A lone aspartate sits among arginines and lysines on a largely helical face of the bacterial small ribosomal subunit protein uS15. That face is the target site here, and the binder is a 117-residue nanobody (VHH). All structures and binding outcomes below come from modelling, and none has been measured.

Target sequence: MSITAERKQALIKEYATKEGDTGSPEVQVAVLSERIANLTEHFKGHKNDNHSRRGLLKLVSQRRRLLDYVKGVDHARYQALITRLGLRR

Starting nanobody: EVQLVESGGGLVQPGGSLRLSCVGSGRFISRSVVGWYRQAPGQEPEFLARIYVDGDTDYADSVKGRFTISRDLAKSTVYLQMDYLKPEDTAVYYCNAKDTFRKKEAWGQGTQVTVSS

Predicted structure:
Amino acid sequence: MSITAERKQALIKEYATKEGDTGSPEVQVAVLSERIANLTEHFKGHKNDNHSRRGLLKLVSQRRRLLDYVKGVDHARYQALITRLGLRR
Amino acid sequence: EVQLVESGGGLVQPGGSLRLSCVGSGRFISRSVVGWYRQAPGQEPEFLARIYVDGDTDYADSVKGRFTISRDLAKSTVYLQMDYLKPEDTAVYYCNAKDTFRKKEAWGQGTQVTVSS
Repeated sequence: MSITAERKQALIKEYATKEGDTGSPEVQVAVLSERIANLTEHFKGHKNDNHSRRGLLKLVSQRRRLLDYVKGVDHARYQALITRLGLRR
Repeated sequence: EVQLVESGGGLVQPGGSLRLSCVGSGRFISRSVVGWYRQAPGQEPEFLARIYVDGDTDYADSVKGRFTISRDLAKSTVYLQMDYLKPEDTAVYYCNAKDTFRKKEAWGQGTQVTVSS
């Protein structure tokens, strides 16, 4: 389990772009980023878990696709999002 | 089942170059968006480059100008040419191919690149 229901709800509230937003790219990227961080920490103690590594790579690919979508439709929005999440380009 | 195999990793001195290869089966490479990712120890994996079905390319800012993605469709192979390598480039490198139309996606097993004197 890479994220609790409580943590997910907190991220949804923090990154919502409007009241009731549970699925915007901002929310999705925030949730993905938390899951990625948790799985990355998992690997510090379980380096040979190739099953979880495949999952981690999939999450990173998913986040990249969402970020690229945002960049294509609104570059300023993209810049704000990557800055807020601490993501590097 | 579709499989990808990476190769070309190894030990190289700072400033050196390596070319990674990603070989796919059949026409999977020509039908897919193919990308390269890496993961350094203790770090999140990061996107590096991708090549689209039409041959267009896209690069992460961290490697733009140093890395070049290309492909040879006759050999069902995508390459990552890595120049001016730095110790920070030390990681396991993975290729990914996704054919959205046929709903097929594959990852390679990874190839280690170590940049150290």

Residues are numbered sequentially along each chain, not by an antibody scheme. Each mutant is made from the best design so far, called the parent, and compared with it.

At the start, most contact comes from the binder's framework. Its Y37, P45, F47, Y94 and W107 cover a helical stretch of the target from R53 to R64. Binder Q39 hydrogen bonds to target R53, while binder E44 lies against target I36 and T40 and forms a salt bridge with R63. The binder's CDR2 faces the aspartate, target D68.

## Mutant 1: Y59D

The edit is Y59D, and the binder's predicted hold on the target is neither tighter nor looser. Binder position 59, in CDR2, makes no lasting contact with the target as tyrosine or as aspartate, so the added charge apparently has nothing to act on. The parent stays.

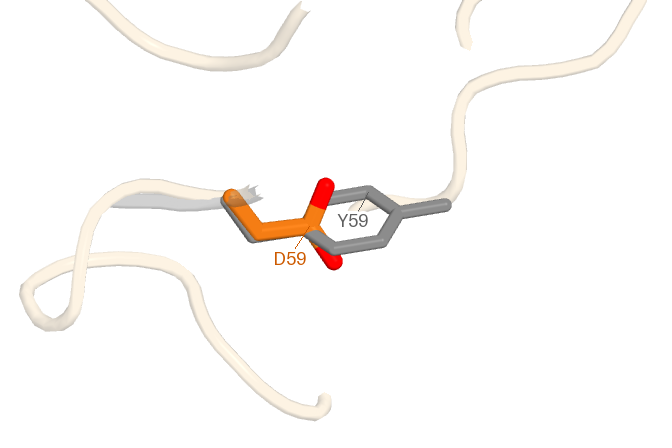
Y59D, with the old side chain in gray and the new one in orange; target residues, blue in these close-ups, are too distant to appear here. These views use one predicted model apiece and draw its polar contacts as dashes; only those that persist from model to model count as bonds in the text.

## Mutant 2: Y59H

Predicted binding by the Y59H mutant resembles that of the parent. Histidine keeps a ring at this position but finds no partner on the target either. Position 59 seems to lie outside the interface, and the tyrosine is retained.

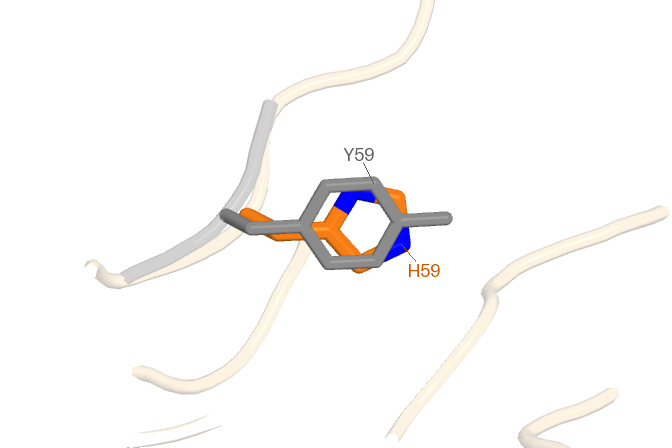
Y59H, with no target residue near enough to draw.

## Mutant 3: R50K

The R50K mutant's affinity is estimated to be higher than the parent's. In CDR2, binder R50 forms a salt bridge with target D68 but also sits near the positive charge of target R64. Lysine keeps the bridge and no longer crowds R64. Its compact amino group probably suits this spot better than arginine's broad guanidinium. This mutant becomes the parent.

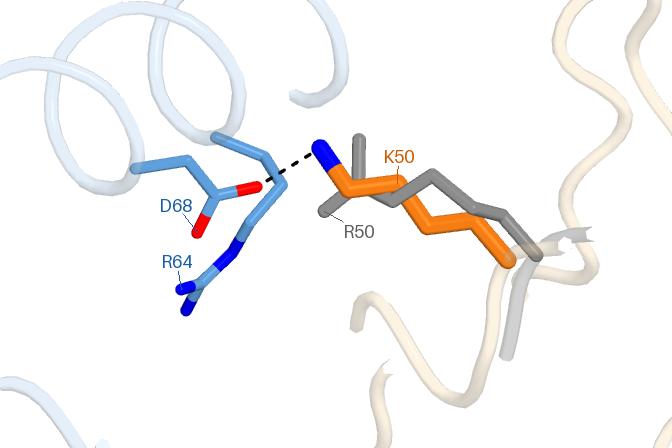
R50K with target R64 and D68.

## Mutant 4: K103R

Introducing K103R decreases predicted affinity. Binder K103, in CDR3, has no persistent contact with the target, yet with arginine there the complex cannot be modelled reliably. The contacts do not explain why so conservative an edit costs anything, and it is dropped.

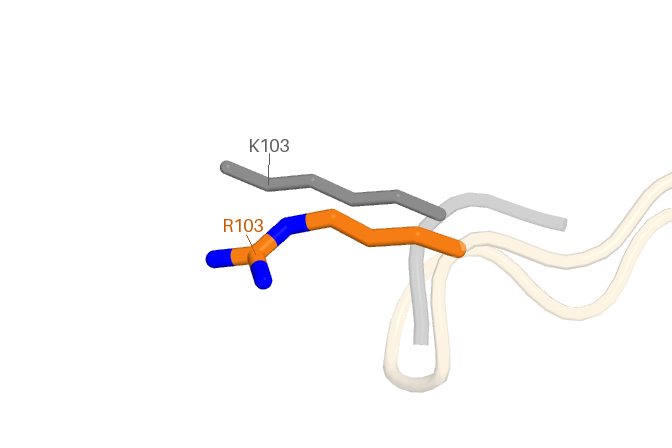
K103R, with no target residue within drawing range.

## Mutant 5: D58Y

The edit is D58Y, and the modelled hold on the target is looser. Binder D58, in CDR2, lies near target D68, so the parent has an unfavorable pairing of negative charges. Tyrosine removes that charge, but the mutant has no dependable binding geometry. The ring may be too bulky for this spot, and the edit is not kept.

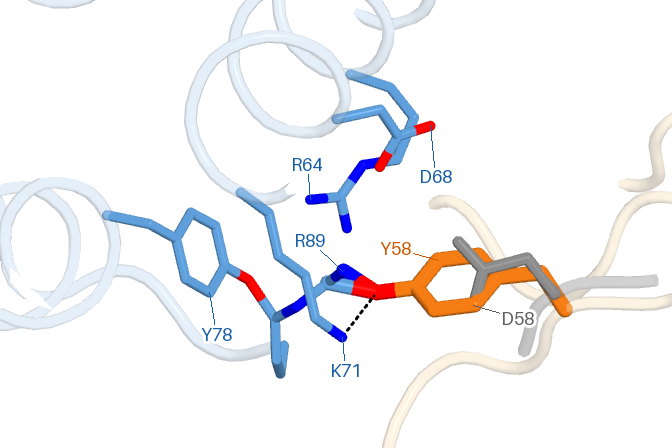
D58Y with target R64, D68, K71, Y78 and R89.

## Mutant 6: D58N

Computed binding by the D58N mutant is much like the parent's. Asparagine is about the size of aspartate, and it replaces the like-charge pairing with a hydrogen bond to target D68. The chemistry looks better but brings no clear gain, which suggests that the repulsion costs little. The parent keeps D58.

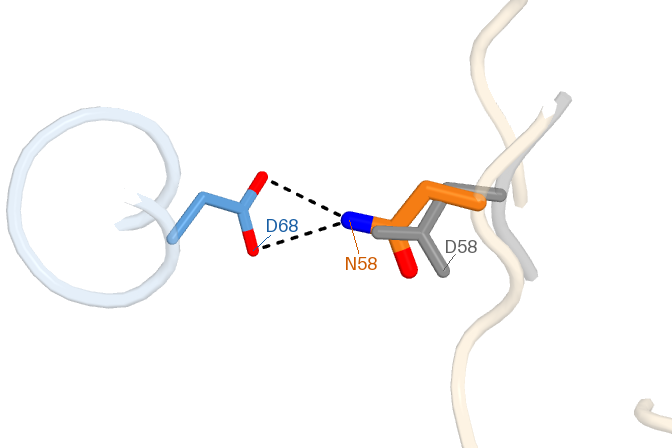
D58N with target D68.

## Mutant 7: E105D

The E105D mutant's affinity is estimated to be close to the parent's. Binder E105, in CDR3, only grazes target S61, and the shorter aspartate makes no sustained contact. That light touch appears dispensable in an edit that preserves the negative charge. The parent is unchanged.

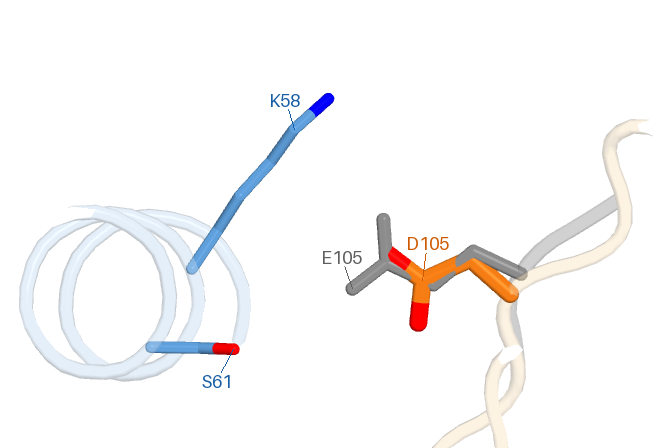
E105D with target K58 and S61.

## Mutant 8: K50D

Introducing K50D leaves predicted affinity about the same, despite reversing the charge. The binder loses its salt bridge to target D68, and the new aspartate sits near that residue as a like charge. In exchange, binder D50 and D58 both form salt bridges with target R64. With opposite charges side by side on the target, position 50 can apparently pair with either. K50 stays.

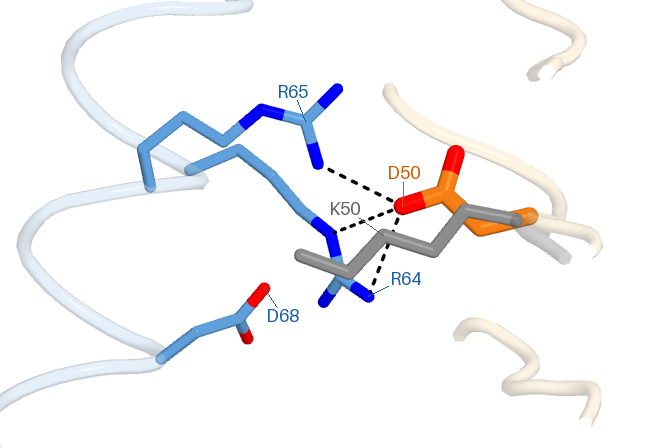
K50D with target R64, R65 and D68.

## Mutant 9: K50Q

The edit is K50Q, and the predicted hold is no tighter or looser than the parent's. Glutamine trades the salt bridge with target D68 for a hydrogen bond, and other contacts shift. Binder Y37 leaves target S61 for R64, and binder E44 gains contact with target A37 while losing its bridge to R63. Binder E105 hydrogen bonds to target S61, and binder K98 is no longer near target R65.

The parent stays. Position 50 seems not to need a charge, since a modest polar side chain does about as well.

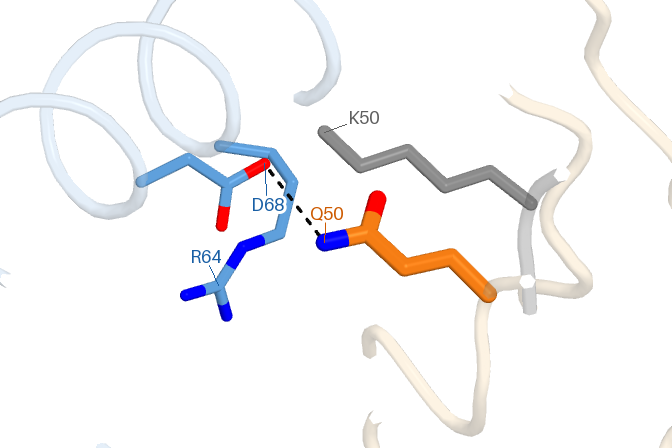
K50Q with target R64 and D68.

## Mutant 10: Y52W

Modelled binding by the Y52W mutant trails the parent's by a wide margin. Binder Y52, in CDR2, makes only glancing contact with target D68, and with tryptophan no trustworthy arrangement of the complex emerges. There may be too little room for a larger ring. The edit is discarded.

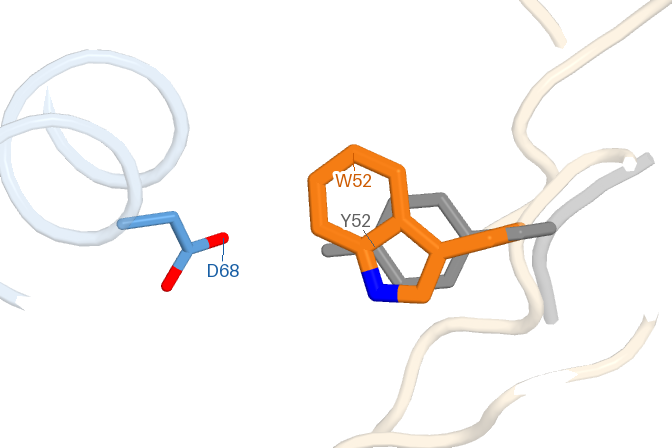
Y52W with target D68.

## Mutant 11: E105V

The E105V mutant's affinity is estimated to be far lower than the parent's. Valine replaces the glutamate that brushes target S61, and the binder's placement becomes uncertain. Since aspartate is tolerated, lost length alone is an unlikely cause. Removing an acid beside a basic surface may matter, as may putting a branched, nonpolar side chain in the loop. E105 stays.

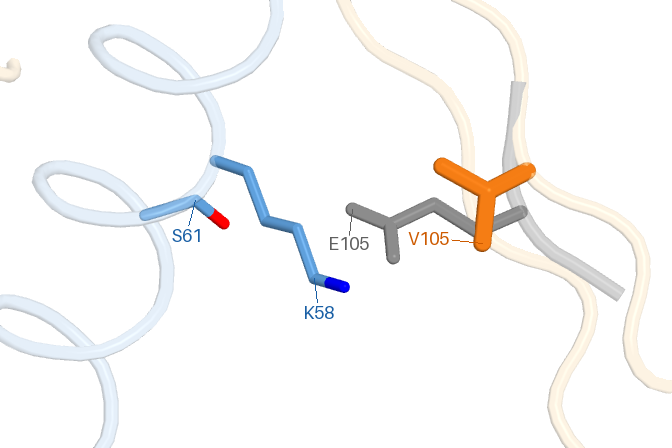
E105V with target K58 and S61.

## Mutant 12: D58G

Introducing D58G leaves computed affinity essentially unchanged. Glycine removes the charge near target D68 and makes no regular contact of its own. Aspartate, asparagine and glycine all fare alike while tyrosine fares worse, so size seems to matter more than charge at binder position 58. The parent stands.

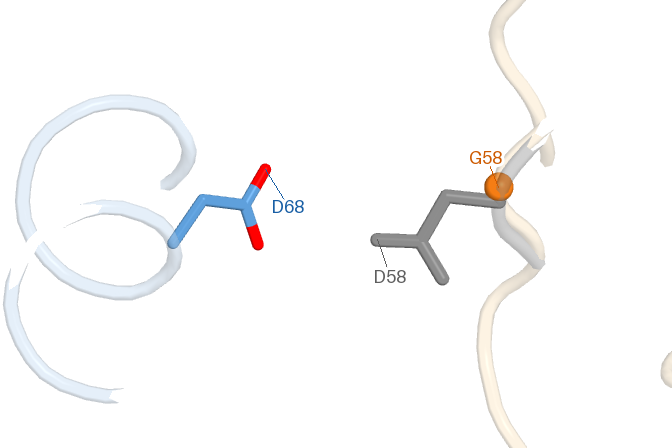
D58G with target D68.

## Mutant 13: E105N

The edit is E105N, and the expected hold on the target is looser. Asparagine loses the faint contact with target S61, but so does the similarly sized aspartate, at no cost. The two acids thus do better than both neutral residues tried at binder position 105. This points to a role for negative charge, perhaps through longer-range attraction to the basic target helix. The edit is dropped.

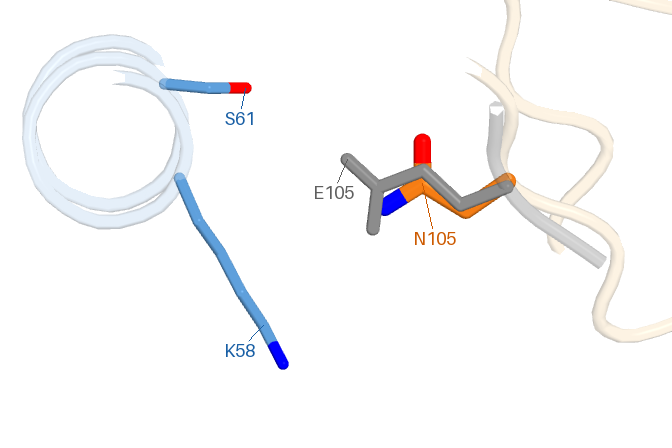
E105N with target K58 and S61.

## Mutant 14: K50W

Predicted binding by the K50W mutant falls short of the parent's. Tryptophan cannot make lysine's salt bridge to target D68, and the modelled complex is too uncertain to read new contacts from. Aspartate and glutamine give up that bridge without penalty, so bulk is the likelier problem. That also fits arginine doing worse than lysine. K50 is retained.

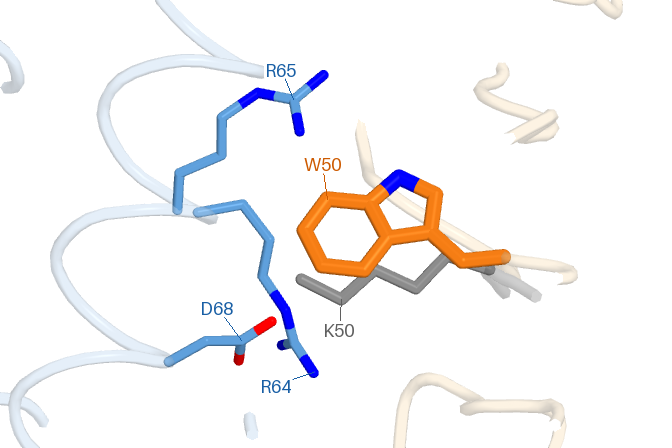
K50W with target R64, R65 and D68.

## Mutant 15: Y52G

The Y52G mutant's affinity is estimated to be higher than the parent's. Glycine gives up the tyrosine's marginal contact with target D68, and binder E44 also loses its salt bridge to target R63, so the contacts do not account for the gain. Given the result with tryptophan, a ring at position 52 may be in the way, or glycine may let CDR2 settle more easily. This mutant becomes the parent.

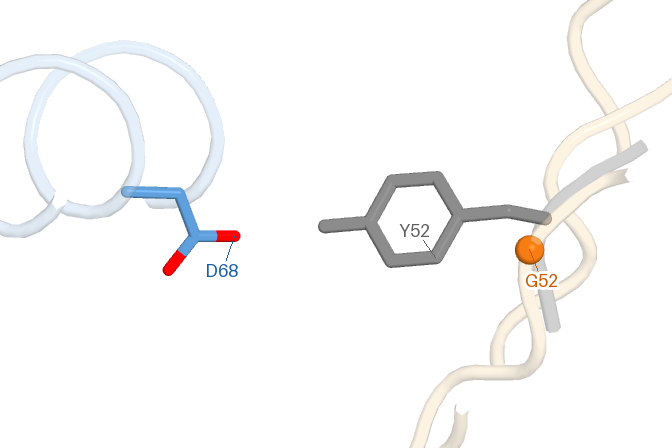
Y52G with target D68.

## Mutant 16: K98W

Introducing K98W increases predicted affinity. Binder K98, in CDR3, rests against target R65, bringing positive charges together. Tryptophan keeps the contact without the repulsion, and an aromatic face is a good partner for an arginine side chain.

Elsewhere, binder E44 regains its bridge to target R63, binder E105 hydrogen bonds to target S61, and the backbone of binder G108 hydrogen bonds to target R54. These may share in the gain. The edit joins R50K and Y52G in the parent.

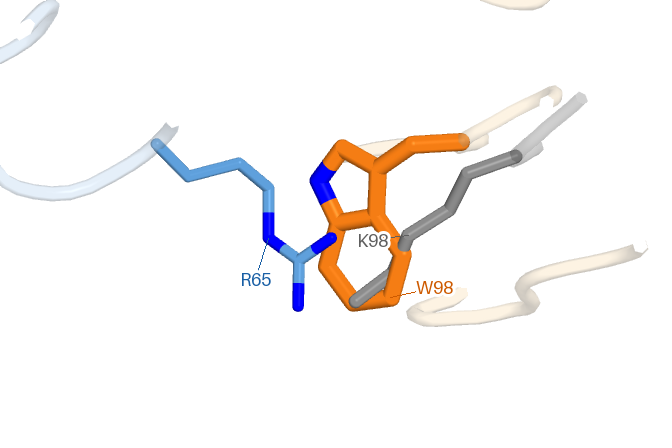
K98W with target R65.

## Mutant 17: W98F

The edit is W98F, and the computed hold is about as tight as the parent's. Phenylalanine also lies against target R65, although the backbone hydrogen bond from binder G108 to target R54 disappears. That bond seems inessential, and an uncharged aromatic ring of either size appears to serve at position 98. W98 stays.

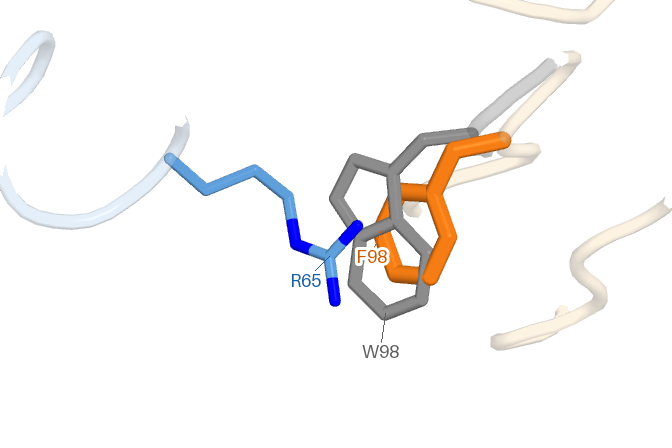
W98F with target R65.

## Mutant 18: N96I

Modelled binding by the N96I mutant is far weaker than the parent's. Binder N96, at the base of CDR3, only skims target S61, whereas isoleucine presses against both L57 and S61. However, binder W107 loses those same target residues and shifts to K58, and binder Q39 loses its hydrogen bond to target R53. The isoleucine seems to win its contacts by displacing more useful ones, and the edit is dropped.

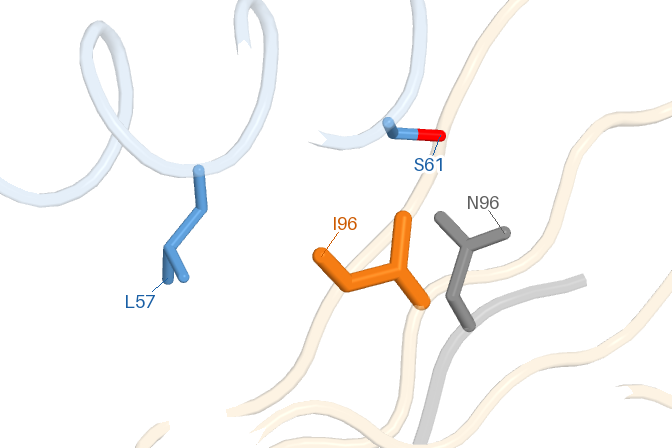
N96I with target L57 and S61.

## The resulting design

The best design overall carries R50K, Y52G and K98W. It is predicted to bind far better than the starting nanobody, with moderate confidence in the modelled interface.

Final sequence: EVQLVESGGGLVQPGGSLRLSCVGSGRFISRSVVGWYRQAPGQEPEFLAKIGVDGDTDYADSVKGRFTISRDLAKSTVYLQMDYLKPEDTAVYYCNAWDTFRKKEAWGQGTQVTVSS

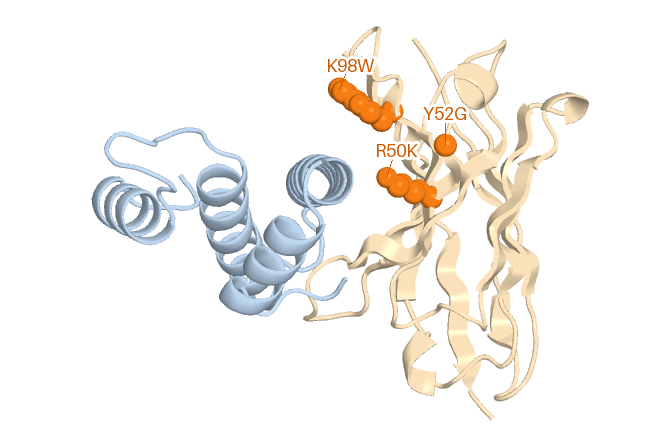
The final complex, with the target in pale blue, the binder in pale orange and the side chains that differ from the start as orange spheres.

## What the target wants

The predictions favor a framework surface of aromatic and nonpolar side chains laid along the target helix. Binder Y37, P45, F47, Y94 and W107 cover target L56, L57, V60, S61 and the neighboring arginines, while binder Q39 hydrogen bonds to target R53. These positions are not edited, so their importance is inferred from their contacts.

Around that core, acids meet the target's basic residues. In the final model, binder E44 pairs with target R63, binder D58 with target K71, binder D61 with target R89, and binder E105 with target R65. Of the two acids tested, only E105 appears to need its charge, and aspartate can stand in for it.

The predictions also favor an aromatic ring at binder position 98 against target R65, and little bulk in CDR2 near target D68. That means lysine or a modest polar residue at 50, glycine at 52 and a small residue at 58. Position 59 tolerates both edits tried.

They disfavor arginine or tryptophan at binder position 50, large rings at 52 and 58, lysine at 98, neutral residues at 105 and, for unclear reasons, arginine at 103. Position 96 is best left as asparagine, since isoleucine there appears to push binder W107 off its place on the target helix.